Student: The target is a MarR family transcriptional regulator from Variovorax: MSAAVPGALDFCLALTHAQAGLARRLDDDLGAFHGLNFGDFTLLYLLMRSDHGRLPMPGLAHSLGLPVSALIRKMVLLEKTGLAERVAGPDTDARRHAALRPGGRRLVQDAVATVEAHCKEALRPVEPECLRAAHTALVAMSAMSGDNPPHGRAPACASG

The starting nanobody is: QLQLVESGGGLVQAGGSLRLSCTASGSTRLSGWFRQGPGKEREFVAYIRVSSGSTYYADSVKGRFTISRDNAKNTLYLQMNSLKSEDTAVYYCAATTETSPRELVWGKGTRVTVSS

Predicted complex (target, then binder):
Amino acid sequence: MSAAVPGALDFCLALTHAQAGLARRLDDDLGAFHGLNFGDFTLLYLLMRSDHGRLPMPGLAHSLGLPVSALIRKMVLLEKTGLAERVAGPDTDARRHAALRPGGRRLVQDAVATVEAHCKEALRPVEPECLRAAHTALVAMSAMSGDNPPHGRAPACASG
Amino acid sequence: QLQLVESGGGLVQAGGSLRLSCTASGSTRLSGWFRQGPGKEREFVAYIRVSSGSTYYADSVKGRFTISRDNAKNTLYLQMNSLKSEDTAVYYCAATTETSPRELVWGKGTRVTVSS
């Protein structure tokens, strides 16, 4: 039997609690066996997926949900450990870029399996159609910041 | 304090197999293996989460190495098959506990030499 639609506050609290639990488990395992926290993994992973291992700092900060000042602080630590670095763009480009270093690439490549396994385990009780609907809702929520205005409705989540 | 004792290292020909063991003096949360080859930094090999039995492997060993655990004996195993010269290293058992979930305790290491 379907449950009633949760109120907006109840849903956002559940999202917050789910995210916090997943992040804590990832931080524990990444920290122990890879020397990373999940936030740094996410940053390095986005760089690894990008063309040439580089991204402009403002866009990367936006993707991480961070102000640029917080991203700069993360980059200082990542530079000190040799995982990433800030590089200049083209000679005339005033914006700065984050770039993945070879050590950071190796570290992320080793850590990806850990992160994927944790994500799969966290989603094990979630049916595929519910996952699809939830992902659509999360994308729509992210777009409410005005960056990518959404169209259409999230599909209903059928649950038993 | 948690103590980890490795055994099973030795000399083996390329293509051969070897099984490493690590006995823990108490309960662990994560337990696994790292290795350090000549002139290299220590690198992750594999680990297992005790509560779920979930296993994780570095890409360089997937399909060749199998990590497992005997809960009754508090013993961690690494079955290494199809060994290559680049697998030559000191292998370290490492584990965390529930009270220190992010801090690894290390064994003394056991040497594995793969001859060509």
């Amino acid at each position: 039997m379907s449950a009633a639609v949760p109120g907006a506050l109840d849903f956002c609290l559940a999202l917050t609690h789910a995210q916090a639990g997943l992040a804590r488990r990832l931080d524990d395992d990444l920290g122990a066996f890879h020397g990373l926290n999940f936030g740094d993994f996410t940053l390095l992973y986005l760089l690894m997926r990008s063309d040439h291992g580089r991204l402009p700092m403002p866009g990367l900060a936006h993707s991480l949900g961070l102000p640029v000042s917080a991203l700069i602080r993360k980059m200082v630590l990542l530079e000190k450990t040799g995982l990433a670095e800030r590089v200049a763009g083209p000679d005339t480009d005033a914006r700065r870029h984050a770039a993945l270093r070879p050590g950071g690439r190796r570290l992320v490549q080793d850590a990806v399996a850990t992160v994927e396994a944790h994500c799969k385990e966290a989603l094990r009780p979630v049916e595929p159609e519910c996952l699809r609907a939830a992902h659509t809702a999360l994308v729509a929520m992210s777009a409410m910041s005005g960056d990518n205005p959404p169209h259409g409705r999230a599909p209903a989540c059928a649950s038993g | 304090q948690l103590q980890l004792v490795e055994s099973g290292g030795g000399l083996v020909q390329a293509g051969g197999s070897l099984r490493l063991s690590c006995t823990a003096s108490g309960s662990t949360r994560l337990s696994g293996w790292f290795r350090q080859g000549p002139g290299k930094e220590r690198e992750f090999v594999a680990y297992i989460r005790v509560s779920s039995g979930s296993t994780y492997y570095a890409d360089s060993v997937k399909g060749r190495f199998t990590i497992s655990r005997d809960n009754a004996k508090n013993t961690l195993y690494l079955q290494m098959n199809s060994l290559k010269s680049e697998d030559t290293a000191v292998y370290y058992c490492a584990a965390t506990t529930e009270t220190s979930p992010r801090e690894l305790v290390w064994g003394k290491g056991t040497r594995v030499t793969v001859s060509s």

Where is the site?

Tutor: On a helical surface comprising target R25, D27, D28, D29, G31, A32, F33, H34, A113, T114, A117, H118 and E121. Numbering is sequential along each chain, with no antibody scheme. All structures and binding effects here are computed, not measured. The starting design, our first parent, has no reliable predicted placement.

Student: Characterise the effect of the binder mutations Y47→W/L104→V.

Tutor: Unfavourable: predicted binding suffers. One side chain grows and the other shrinks, but neither design docks convincingly, so contacts cannot explain the loss.

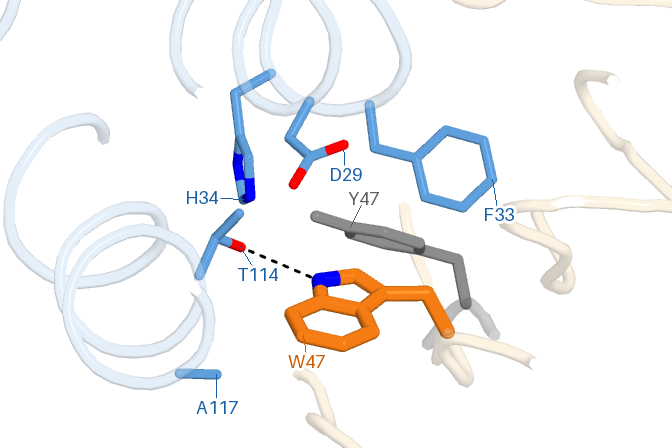
Y47→W near target D29, F33 and T114, with the old side chain gray, the new orange and target residues blue. These views use one predicted model apiece and draw its polar contacts as dashes; the text goes by what most predictions agree on, which may be fewer bonds.

Student: How would you describe the impact of Y47→G?

Tutor: Strongly positive, the prediction says. The binder now has a defined pose, with G47 just grazing target F33. Removing the ring may make room in this sequence context. This variant becomes the parent.

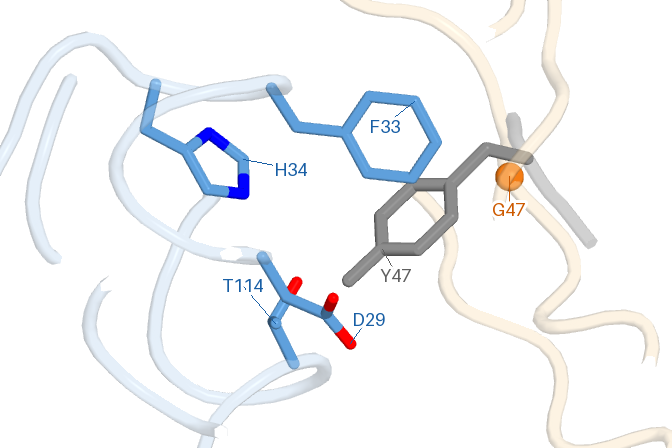
Y47→G near target D29, F33, H34 and T114.

Student: What's the verdict on Y56→F?

Tutor: Favourable: stronger predicted binding. Y56 hydrogen-bonds to target D29 and rests against F33, T114 and A117. Phenylalanine gives up the bond, keeps that packing and adds target A113, suggesting that this largely nonpolar patch suits a ring without a hydroxyl. F56 is carried forward.

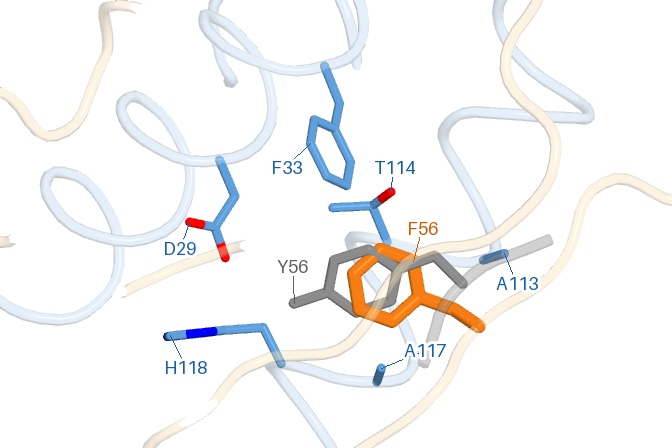
Y56→F near target D29, F33, A113, T114 and A117.

Student: Characterise the effect of R49→N/R102→S.

Tutor: Unfavourable: modelled binding suffers. R49 forms salt bridges with target D29 and E121 and touches H118, whereas N49 only hydrogen-bonds to D29. S102 still touches target D28 but loses arginine's salt bridge there and its contact with D27. Binder S52 also loses its hydrogen bond to target E121. This acidic surface probably favours the positive charges, though the two mutations are not separated.

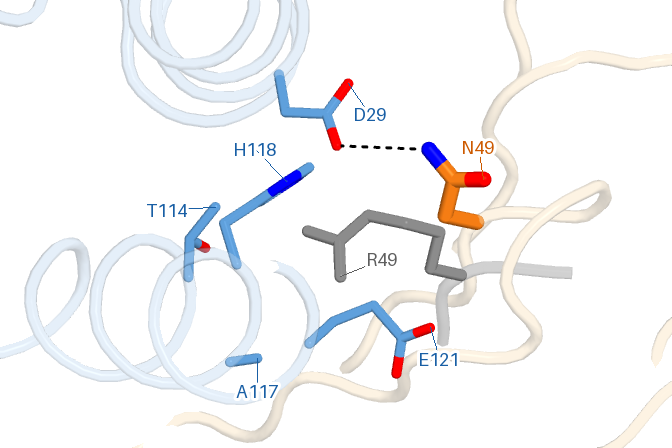
R49→N near target D29, H118 and E121.

Student: How would you describe the impact of G47→Y?

Tutor: Strongly negative, by prediction. The restored ring leans on target F33, while binder F56 loses that residue and binder S52 loses target E121. In this parent, tyrosine seems to unsettle neighbouring contacts.

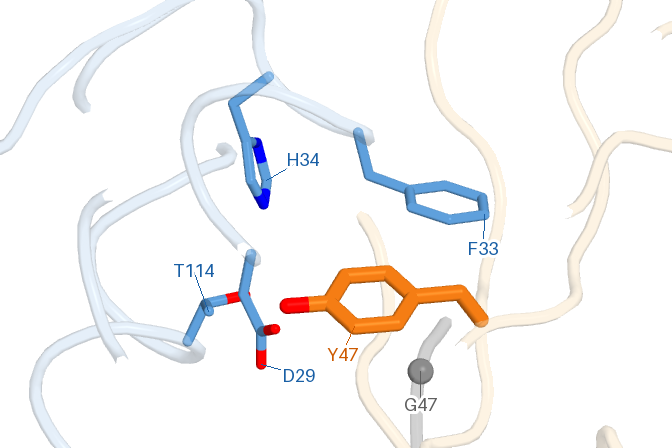
G47→Y near target D29, F33, H34 and T114.

Student: What's the verdict on R29→Y/G47→Y?

Tutor: Favourable: stronger binding is expected. Binder R29's salt bridge to target D29 gives way to a tyrosine that packs and hydrogen-bonds at target D28. Y47 now hydrogen-bonds to target D29 and H118 and lies against D29, F33 and T114. Binder R49 gains packing with target R25 and D29, and binder F56 trades target F33 for H118, although S52 again loses target E121.

Only R29→Y distinguishes this variant from the previous one, so it makes the difference when Y47 is present, perhaps by freeing target D29 for that hydroxyl. Both mutations enter the parent.

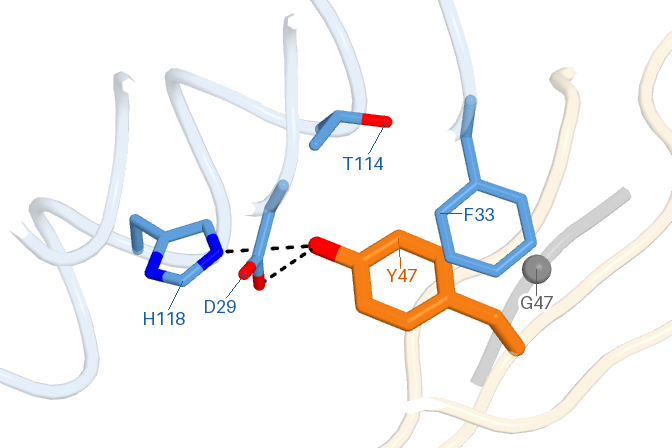
G47→Y near target D29, F33, T114 and H118.

Student: Characterise the effect of Y47→A/R49→Y.

Tutor: Unfavourable: predicted binding suffers greatly. A47 retains only target F33. Y49 replaces the salt bridge to target D29 with a hydrogen bond and packs against D29, A117 and H118. The pose shifts, and binder Y29 leaves target D28 for R25. The new contacts apparently fail to repay those lost, but the blame cannot be divided.

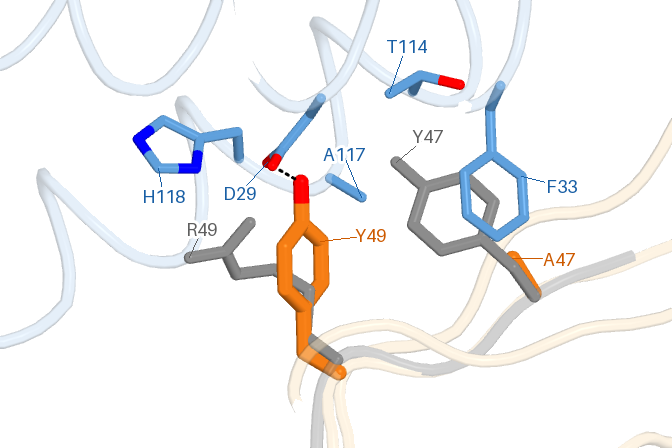
Y47→A/R49→Y near target D29, F33 and H118, with the old binder overlaid on the new pose.

Student: How would you describe the impact of T99→S?

Tutor: Negligible, as modelled. Neither side chain makes lasting contact with the target, which may be why losing a methyl group matters so little. Binder R49 comes near the similarly charged target R24, without evident cost. The parent keeps T99.

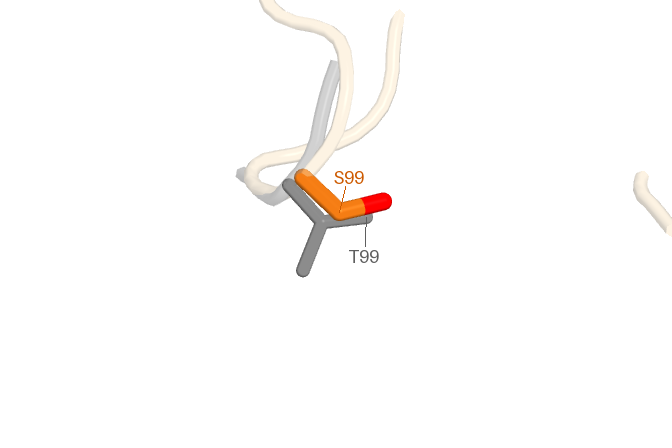
T99→S, with no target residue near enough to draw.

Student: What's the verdict on P101→N?

Tutor: Unfavourable: weaker predicted binding. Proline sits against target D28, and asparagine hydrogen-bonds to it instead. The bond may be worth less than proline's packing and backbone rigidity.

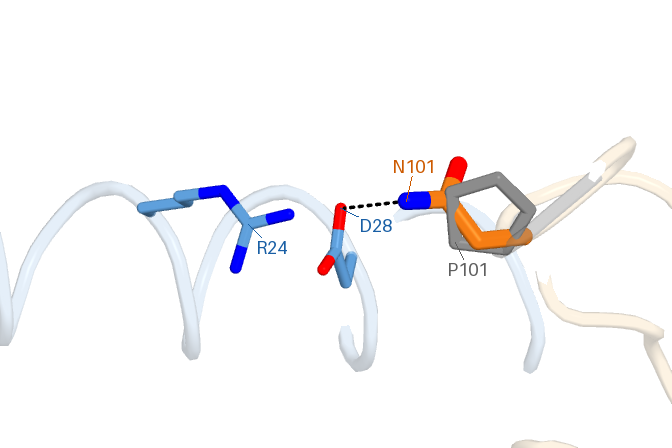
P101→N near target R24 and D28.

Student: Characterise the effect of G32→R.

Tutor: Unfavourable: computed binding suffers badly. Binder G32 only brushes target F33, and with arginine no dependable pose emerges. There is probably too little room for a long, charged side chain.

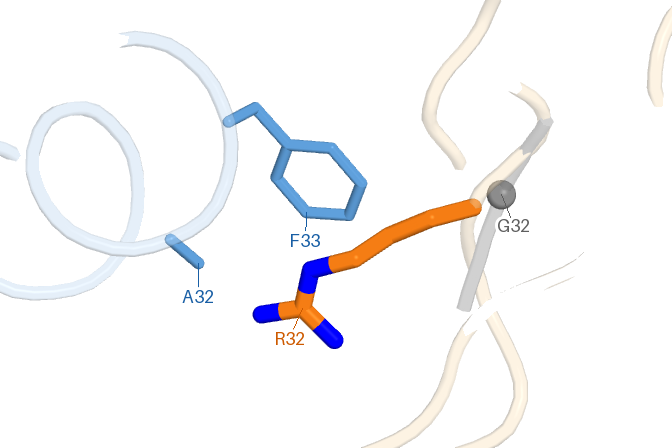
G32→R near target A32 and F33, overlaid on the parent's pose.

Student: How would you describe the impact of Y47→A alone?

Tutor: Very negative, according to the prediction. Alanine removes the ring that covers target D29, F33 and T114 and the hydroxyl that bonds to D29 and H118, and the placement becomes uncertain. Glycine helps in the starting sequence, but this parent appears to depend on tyrosine.

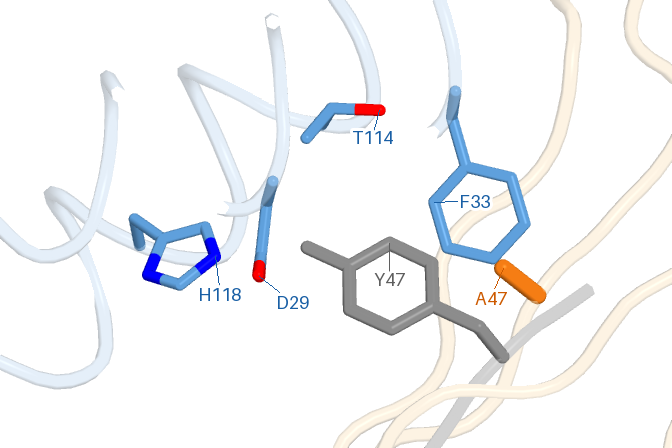
Y47→A near target D29, F33, T114 and H118.

Student: What's the verdict on L30→H?

Tutor: Unfavourable: much weaker predicted binding. Leucine nestles against target D29 and F33, whereas the histidine variant finds no convincing placement. A flat, polar ring presumably cannot reproduce leucine's hydrophobic fit.

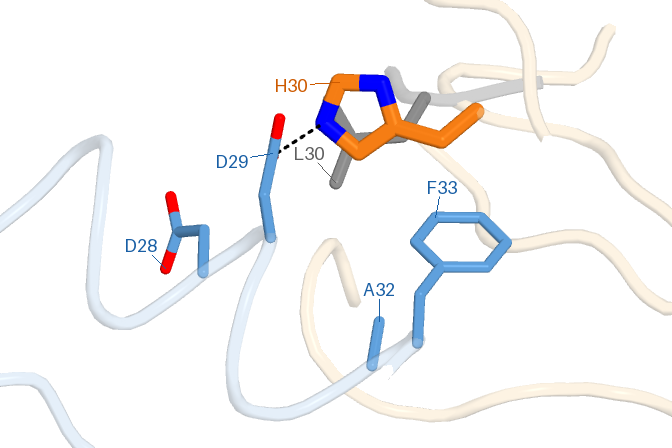
L30→H near target D28, D29, A32 and F33.

Student: Characterise the effect of Y29→K/F56→Y.

Tutor: Unfavourable: modelled binding suffers severely. K29 swaps tyrosine's packing and hydrogen bond at target D28 for a salt bridge, but lies near the positive target R24. Y56 keeps target A117 and H118, adding T114 and hydrogen bonds to H118 and E121, while binder R49 loses its packing against target D29. Repulsion and the cost of stripping water from polar groups may outweigh the new bonds; either mutation could be responsible.

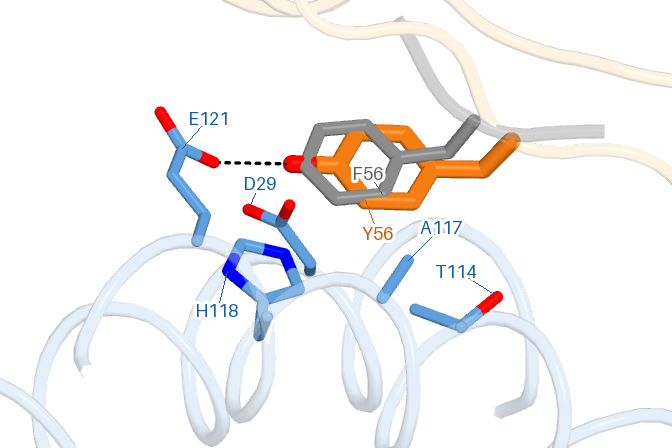
F56→Y near target T114, A117, H118 and E121.

Student: How would you describe the impact of G32→P?

Tutor: A large predicted loss. Glycine's light touch on target F33 gives way to an unresolved pose. Proline adds bulk and restricts the backbone, and either could disturb this spot.

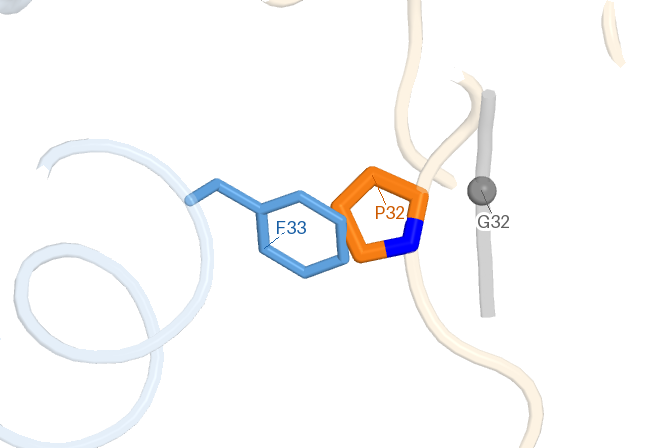
G32→P near target F33, overlaid on the parent's pose.

Student: What's the verdict on G32→M?

Tutor: Unfavourable: far weaker binding is expected, again without a reliable pose. Methionine is flexible and uncharged, so size is the simplest explanation for all three replacements of this glycine beside target F33.

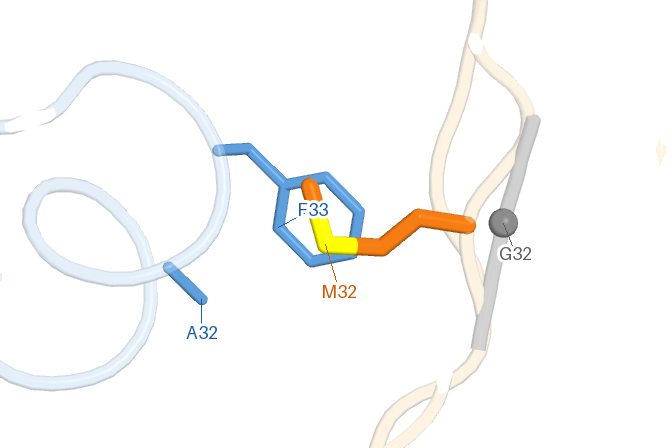
G32→M near target A32 and F33, overlaid on the parent's pose.

Student: Characterise the effect of L30→V/Y47→F.

Tutor: Unfavourable: predicted binding suffers heavily. Valine shortens the side chain that meets target D29 and F33, and phenylalanine lacks the hydroxyl that bonds to target D29 and H118. Both look conservative, yet together they leave no trustworthy pose, and their separate effects are unknown.

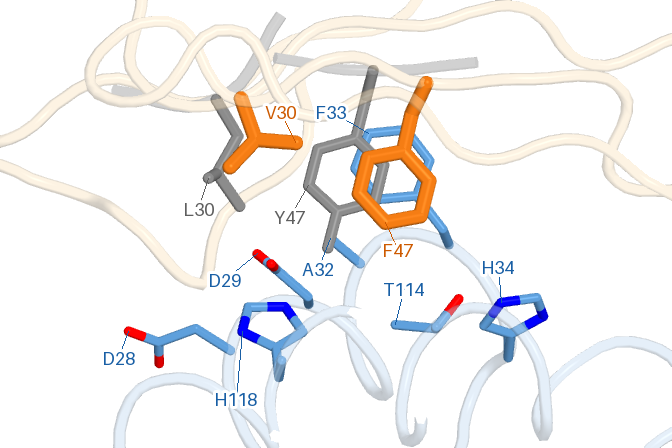
L30→V/Y47→F near target D29, F33, T114 and H118.

Student: Which design comes out best overall?

Tutor: The parent formed by R29→Y/G47→Y, predicted to bind far better than the start, with a confidently modelled interface. Position 47 is back to tyrosine, so the net change is R29→Y/Y56→F.

Its sequence is: QLQLVESGGGLVQAGGSLRLSCTASGSTYLSGWFRQGPGKEREFVAYIRVSSGSTFYADSVKGRFTISRDNAKNTLYLQMNSLKSEDTAVYYCAATTETSPRELVWGKGTRVTVSS

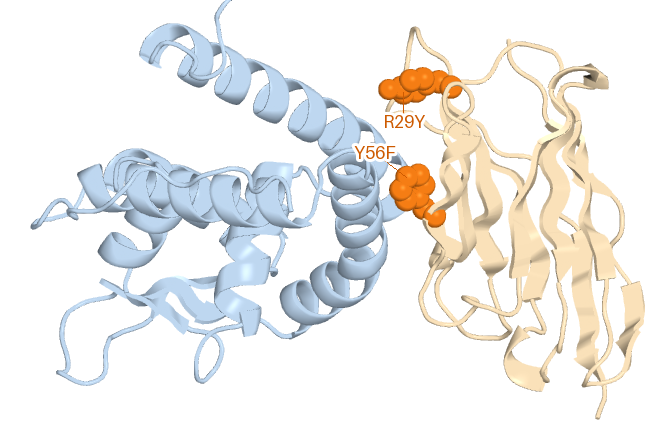
The final complex, with the target pale blue, the binder pale orange and side chains that differ from the start as orange spheres.

Student: What does this target want from a binder?

Tutor: The predictions favour hydrophobic packing around target F33, with well-placed polar partners for the nearby acids. On the binder, that means leucine at 30 and tyrosines at both 29 and 47, the first meeting target D28 and the second linking target D29 and H118. They also favour binder F56 against target A117 and H118, binder P101 against target D28, and arginines at 49 and 102 for salt bridges to target D29 and D28. Binder F34, F44 and L104 surround target F33, and binder S54 bonds to target E121, though no variant isolates their contributions.

The predictions argue against adding bulk at binder G32, removing both arginines, putting histidine at 30, or trimming Y47 to alanine once Y29 is present. Extra hydrogen bonds do not guarantee a gain, and position 47 has to be judged together with position 29.